# Reshaping a minibinder against ribosomal protein uL1

The target, large ribosomal subunit protein uL1 from Thermoprotei: MSLNLDAIIKAVTEAKAKAKKRRFKQTYELIVRFKDFDVKNQANRFNITIALPHPLQGKEPKVCVMATGAMVLAAKEAKADAILTREDIEKLAGNKKEIRRLANSFDYFVATPDLMVLIGRVMGQILGPRNKMPEVIQPNADIKAVIDRLKRSVRVRVKDQPQVMCKVGTEDMDPKQVAENIATVLDEILKRVRPEQLGDVSVKLTMGPPITFSPLTSK

The starting 68-residue minibinder: MSLREAAYAFGEAMQEGYSPDETFYRFVREADSEEFAELYVDLLAEAQRKGATPEDALELVREYLARR

Predicted complex (target, then binder):
């Protein structure tokens, strides 16, 4: 069993054709429903971050770097969306309103190990349940490569329904690029569920109708 | 509780289905010393690097401890 890229491309094309034009740039959303999947068993609730081959231009995730020393300059040169120093994090202690504002403003956080204990104690009560604890990076890591990867990433998680939903492209992208993003997500999902557990797989633009398709080859 | 026992407790929480982020947050809050807190940072980083699932959580811990 393998992915049928042509079927995916056709579904993406149809989703665009059936959507009305809007005054804003729409995004493609992939919806994967599961069958024979016990969502009440917490061990079945996977939560993964997937780097897509094609970024959602103009809709990229925002990345906040929490760093000290030479990493601060490197993060500025790499054009992080925000940079917080140890002093900045210390000033957040007890300020839940500001921590929630930060959690909502950025999709990903990145931090060096020396800050992680402080971050966990100051911000963990807010970041942890949101699955926004920072990705731990070494001080000598290539921060530009990390930021570039996160800028093309999506989170895929099972919550309280036996399904996942994630963004896989923008309205102005080539349908083949969107299909390659969808294939990447489906490949990662199939590492965690059996093919027979795939129910309906659909793609839609934000305000358009869903197009259900068969992503696997018939053999 | 020893560092070894703490590492396996961390892995057991992930095996039960708590995300690495939630496991880290809960464990680092209760760390008795910097040594335990640093252990939990290391385990979080390993879980992120390997893309830990509940099924492989204890193997992740075992491999981490074998390298020490």
């Amino acid at each position: 069993m393998s992915l049928n890229l042509d079927a995916i491309i056709k579904a993406v094309t149809e989703a665009k054709a059936k959507a009305k034009k809007r005054r804003f740039k729409q995004t493609y959303e992939l919806i994967v429903r599961f069958k024979d999947f016990d969502v009440k068993n917490q061990a079945n609730r996977f939560n993964i971050t997937i780097a897509l081959p094609h970024p959602l231009q103009g809709k990229e995730p925002k990345v906040c770097v929490m760093a000290t020393g030479a990493m601060v300059l490197a993060a500025k040169e790499a054009k992080a969306d925000a940079i917080l120093t140890r002093e900045d994090i210390e000033k957040l202690a007890g300020n839940k309103k500001e921590i929630r504002r930060l959690a909502n403003s950025f999709d990903y956080f990145v931090a060096t190990p020396d800050l992680m204990v402080l971050i966990g104690r100051v911000m963990g009560q807010i970041l942890g349940p949101r699955n926004k604890m920072p990705e731990v990076i070494q001080p000598n890591a290539d921060i530009k490569a990390v930021i570039d990867r996160l800028k093309r990433s999506v989170r895929v998680r099972v919550k309280d329904q036996p399904q996942v939903m994630c963004k896989v492209g923008t309205e102005d992208m080539d349908p083949k690029q969107v299909a390659e993003n969808i294939a990447t997500v489906l490949d990662e999902i199939l590492k965690r569920v059996r093919p027979e557990q795939l129910g309906d797989v659909s793609v839609k633009l934000t305000m358009g109708p869903p197009i259900t398709f068969s992503p696997l080859t018939s053999k | 509780m020893s560092l070894r026992e703490a590492a396996y407790a961390f892995g057991e929480a992930m095996q039960e289905g708590y995300s690495p982020d939630e496991t880290f947050y809960r464990f680092v809050r209760e760390a008795d010393s910097e040594e335990f807190a640093e252990l939990y940072v290391d385990l979080l980083a390993e879980a992120q690097r390997k893309g830990a699932t509940p099924e492989d959580a204890l193997e992740l811990v075992r491999e981490y401890l074998a390298r020490r």

The binder met uL1 mainly through its second and third helices. Its F24, V28, A37 and V41 covered a largely nonpolar patch formed by target P113, M116, V117, G120 and M133. Alongside, binder S19, D21 and Q48 hydrogen-bonded to the target loop running from N131 to V136.

All structures and changes in binding here were computed, not measured. Each round applied swaps to the baseline, the best binder so far.

## Round 1: S19K and A45V

With S19K and A45V, predicted binding suffered badly. Binder S19 had hydrogen-bonded to target N131, and A45 had rested against target V136. The variant could not be placed reliably, but a lost bond or crowding by valine might explain the drop. Neither swap was kept.

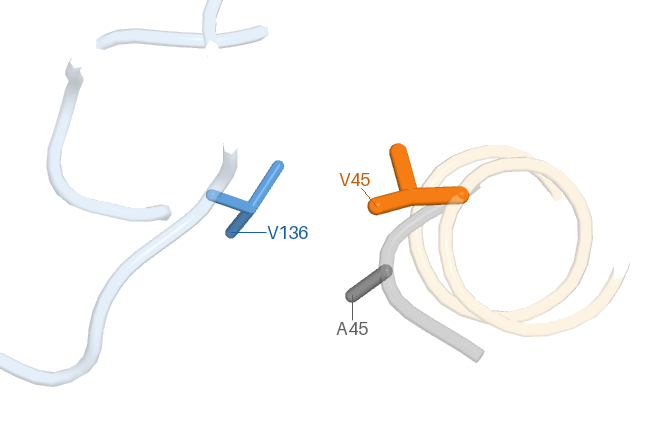
A45V on the baseline pose, with the old side chain gray, the new one orange and target V136 blue. Throughout, dashed lines are the polar contacts of just the one model drawn; the discussion ignores those that don't recur across predictions.

## Round 2: A31P and L44I

With A31P and L44I, the modelled complex seemed far more loosely bound, so the baseline stayed. Binder A31 had grazed target R121, while L44 had contacted target V136. The new contacts were uncertain. Proline may have constrained the binder's loop, or isoleucine's branch near the backbone may have fitted poorly.

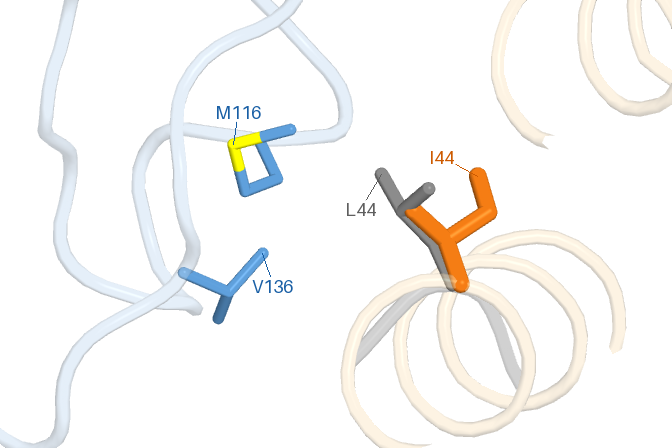
L44I overlaid on the baseline beside target M116 and V136.

## Round 3: E16D, A31L and E34F

Once E16D, A31L and E34F were in, predicted affinity was much lower, and they were dropped. Binder E16 and A31 had been peripheral, but E34 had formed a salt bridge with target R121. Phenylalanine cannot supply that charge, a plausible cost, though no dependable pose emerged.

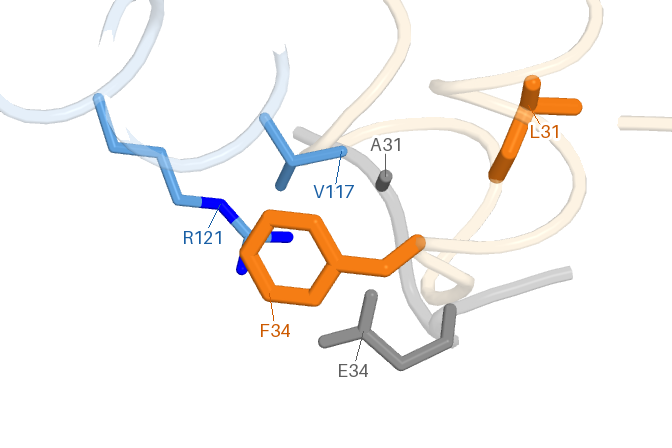
E34F and A31L overlaid near target V117 and R121.

## Round 4: S19L and Y25T

As for S19L and Y25T, computed binding fell sharply, and neither survived. The binder's placement became unclear. Leucine lacks the hydroxyl that serine had offered target N131, and threonine probably could not cover target G124 and Q125 as tyrosine's ring had.

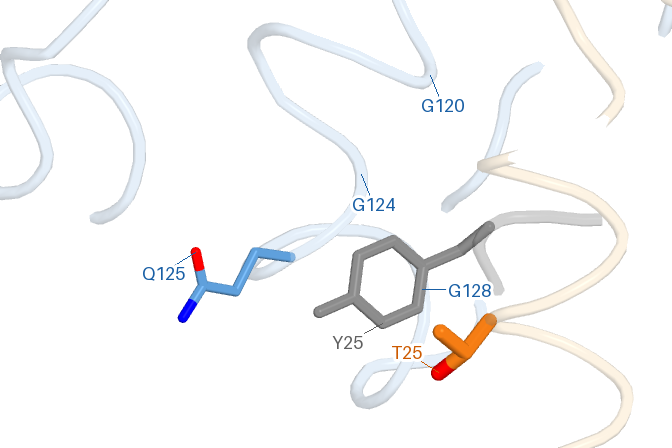
Y25T overlaid near target G120, G124, Q125 and G128.

## Round 5: G17S and Q48M

With G17S and Q48M, the predicted complex looked much looser, and the baseline held. No reliable arrangement was found. Methionine cannot reproduce binder Q48's hydrogen bonds to the backbone of target P134 and V136, and the binder's loop may also have needed glycine's flexibility.

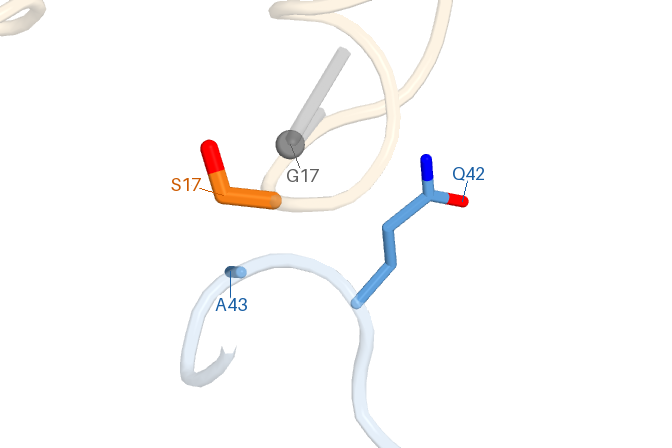
G17S overlaid beside target Q42 and A43.

## Round 6: E22L and V28E

Once E22L and V28E entered the sequence, expected affinity was far lower, so both were discarded. Binder E22 had only skimmed the target, whereas V28 had nestled against target V117 and G120. Burying a charge there would probably be costly, although the new geometry was unresolved.

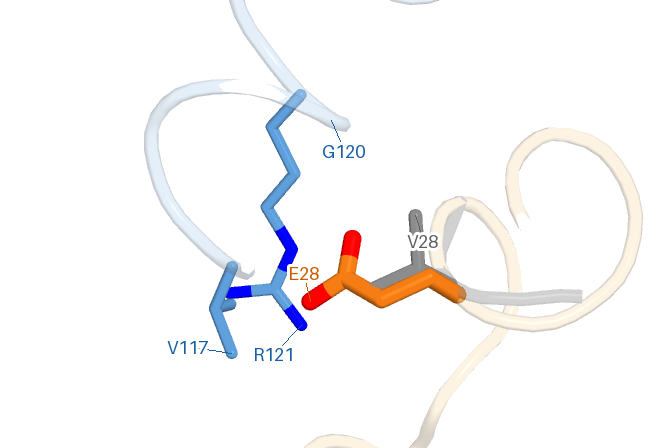
V28E overlaid near target V117, G120 and R121.

## Round 7: E16P and A45K

For E16P and A45K, predicted binding deteriorated greatly, leaving the baseline unchanged. Without a trustworthy pose, the cause stayed open. Proline could have disrupted the binder's first helix, or lysine could have been too long and polar beside target V136.

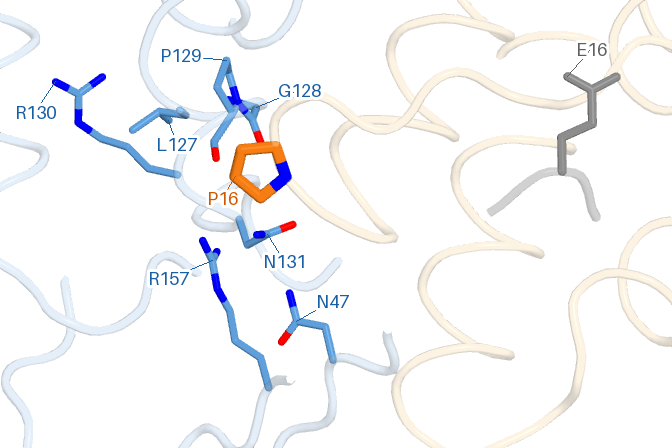
E16P overlaid, with target residues including P129, R130 and N131.

## Round 8: E16G and Y25H

With E16G and Y25H, the modelled complex seemed more loosely bound, though less drastically than in earlier rounds. Its pose was uncertain, and neither swap was retained. Glycine may have weakened the binder's first helix, while histidine offered target G124 and Q125 a smaller, more polar ring.

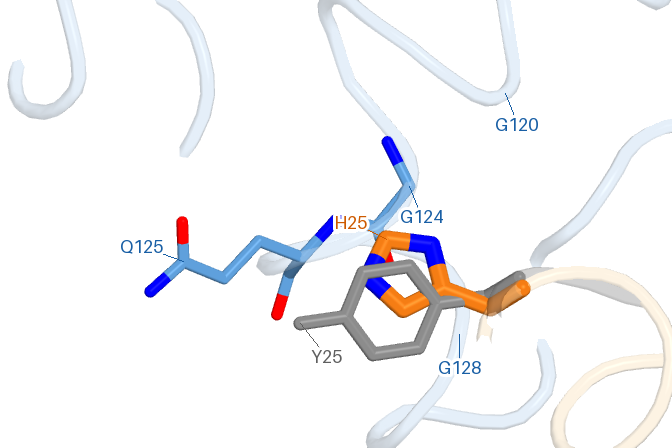
Y25H overlaid near target G124 and Q125.

## Round 9: D21R, F24D and Y25N

Once D21R, F24D and Y25N were introduced, predicted affinity plunged, and all were rejected. Binder D21 had hydrogen-bonded to the backbone of target K132 and M133, and F24 had lain against target M116 and M133. Reversing a charge and removing both rings probably dismantled this region, and no credible placement remained.

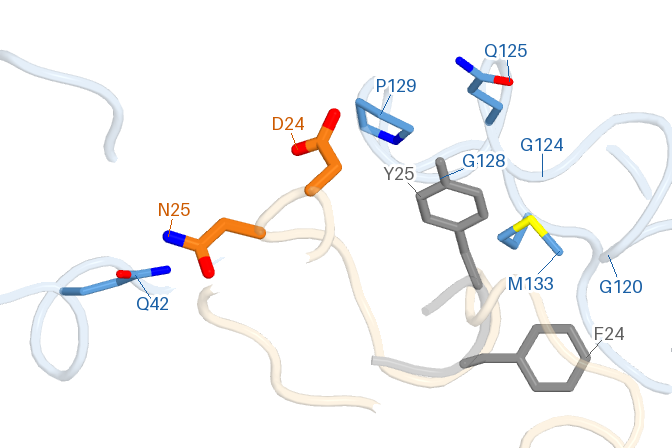
Y25N and F24D overlaid near target G124, Q125 and M133.

## Round 10: Q15I, E22S and A31Y

In the case of Q15I, E22S and A31Y, computed binding suffered heavily, so the baseline stood. All three binder positions had made only glancing contact, and the variant had no reliable pose. The contacts did not explain this loss.

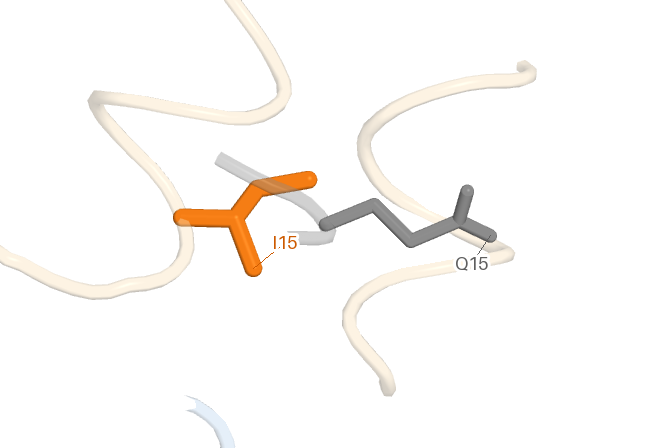
Q15I overlaid, with no target residue close enough to draw.

## Round 11: E16R and V41A

With E16R and V41A, the predicted complex appeared far looser, and the pair was set aside. Binder V41 had fitted against target P113 and M116. Alanine may have left a gap there, though the new contacts could not be established.

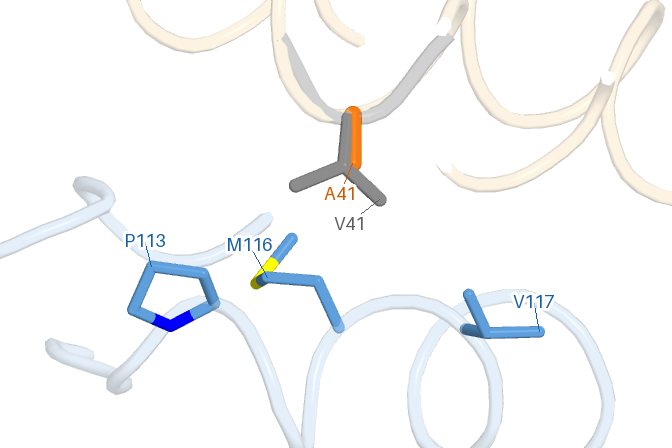
V41A overlaid beside target P113, M116 and V117.

## Round 12: L44V and Q48M

Once L44V and Q48M were present, expected affinity was much lower, and neither was adopted. The pose was again doubtful. Valine shortened the reach toward target V136, while methionine removed the amide that had bonded to the target backbone. Either could have mattered.

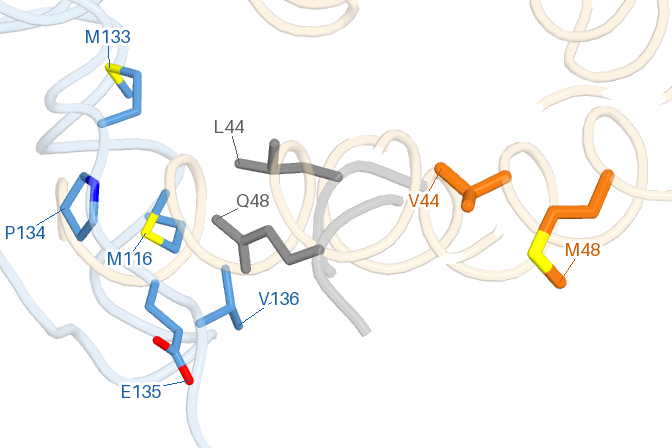
Q48M and L44V overlaid near target P134, E135 and V136.

## Round 13: F24W and V28I

As for F24W and V28I, predicted binding weakened severely, and the baseline remained. Both swaps preserved nonpolar character but added bulk where the binder met target M116, V117, G120 and M133. The patch may have lacked room, though the modelled arrangement was too uncertain to tell.

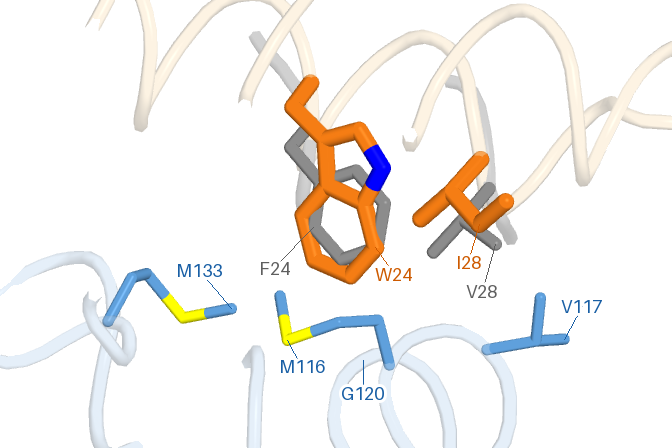
F24W and V28I with target M116, V117, G120 and M133.

## Round 14: Q15M, A37M and Q48E

With Q15M, A37M and Q48E, the computed complex seemed much more loosely bound, and none was kept. No pose was convincing. Binder M37 may have crowded target V117, and charged glutamate, unlike glutamine, cannot donate a hydrogen bond to a backbone carbonyl.

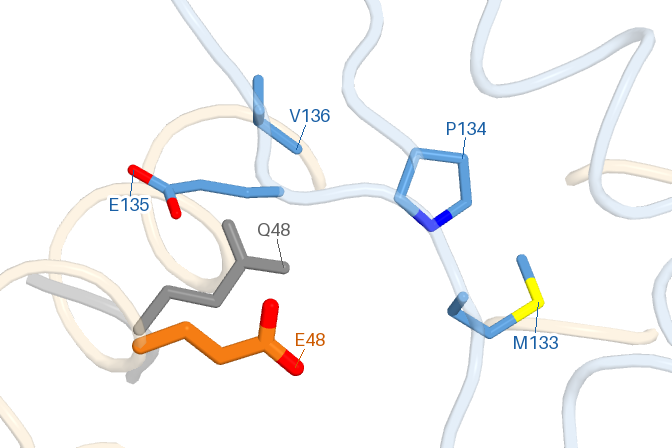
Q48E overlaid beside target M133 through V136.

## Round 15: Y25W and E38Q

Once Y25W and E38Q were in the sequence, predicted affinity was higher, and this became the baseline. Binder W25 still covered target G124 and Q125 and now also reached G128 and P129. Glycines leave backbone exposed for a broad ring to lie on, which may have helped. Binder position 38 made no lasting contact before or after, but its contribution could not be excluded.

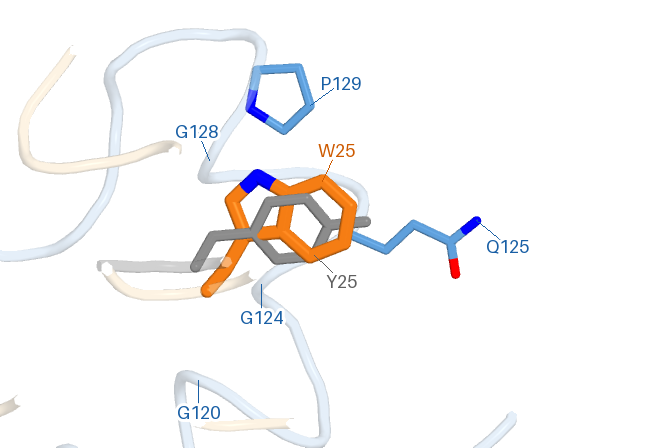
Y25W with target G124, Q125, G128 and P129.

## Round 16: E22R and W25Y

For E22R and W25Y, predicted binding improved, and both carried forward alongside E38Q. Restoring tyrosine gave up the packing on target G128 and P129, while binder R22, like E22, merely brushed target G128. The contacts did not explain the gain. The change in charge might have helped, and tryptophan was evidently dispensable.

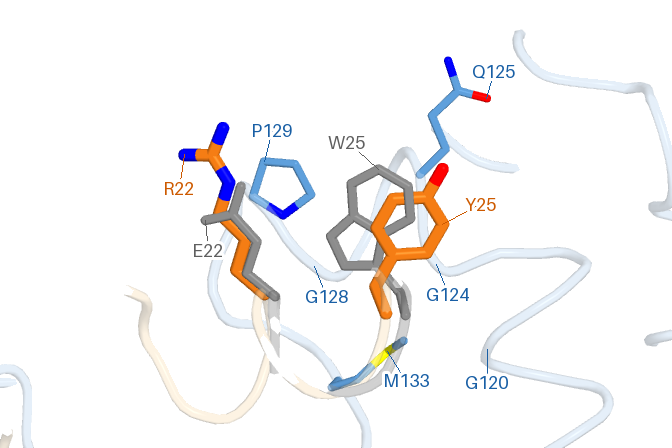
W25Y and E22R with target G124, Q125, G128 and P129.

## Round 17: E16R, R22M and G51R

With E16R, R22M and G51R, the modelled complex seemed more tightly bound, and all three joined the baseline. Binder M22 settled against target G128 and P129, a surface suited to a flexible nonpolar chain.

Binder G51 had made a backbone hydrogen bond to target R192. Arginine instead bonded to the backbone of target T49 and formed a salt bridge with target E188, despite R192's like charge nearby. Binder R16 stayed peripheral, so the other swaps offered likelier explanations, though none was tested alone.

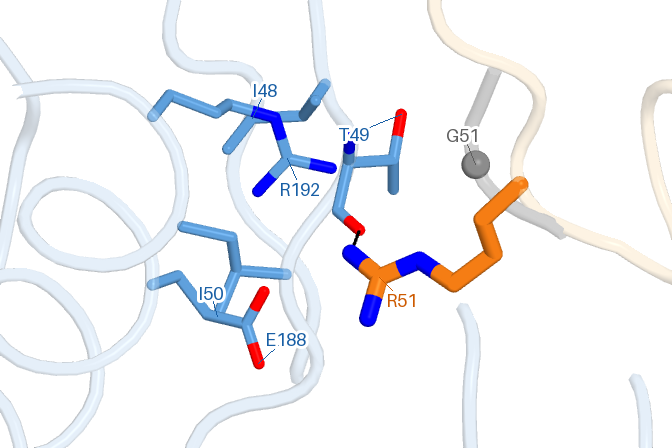
G51R with target T49, E188 and R192.

## What uL1 wants from a binder

The best design came from round 17 and was predicted to bind far better than the start, with a confidently modelled interface. It carried E16R, E22M, E38Q and G51R.

Its sequence: MSLREAAYAFGEAMQRGYSPDMTFYRFVREADSEEFAQLYVDLLAEAQRKRATPEDALELVREYLARR

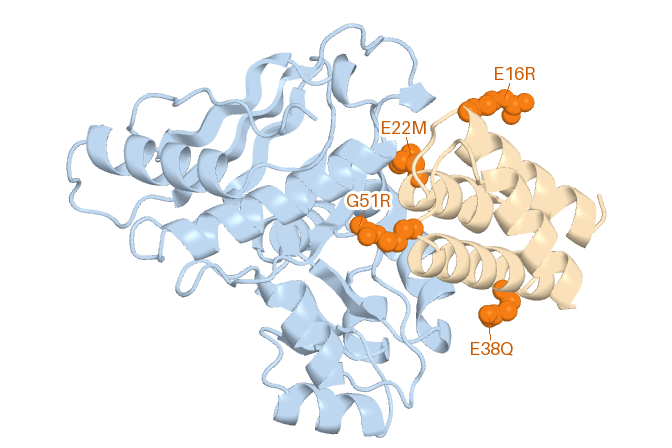
The whole complex, with the target pale blue, the binder pale orange and side chains changed from the start as orange spheres.

The predictions favored a closely fitted nonpolar center: binder F24, V28 and V41, with small alanines at 37 and 45. They also favored a large aromatic at binder position 25 over target G124 and Q125. Binder S19, D21 and Q48 supplied hydrogen bonds to the target loop, and acidic E34 paired with target R121. At the edges, the preferred design added nonpolar M22 against target P129 and basic R51 opposite target E188.

The predictions argued against charging, enlarging or shrinking the central side chains, replacing the polar anchors, or introducing prolines at binder positions 16 or 31. Variants replacing binder L44 also fared poorly, although it was not among the best design's main contacts. Because every round combined swaps, these preferences remain inferences about individual positions.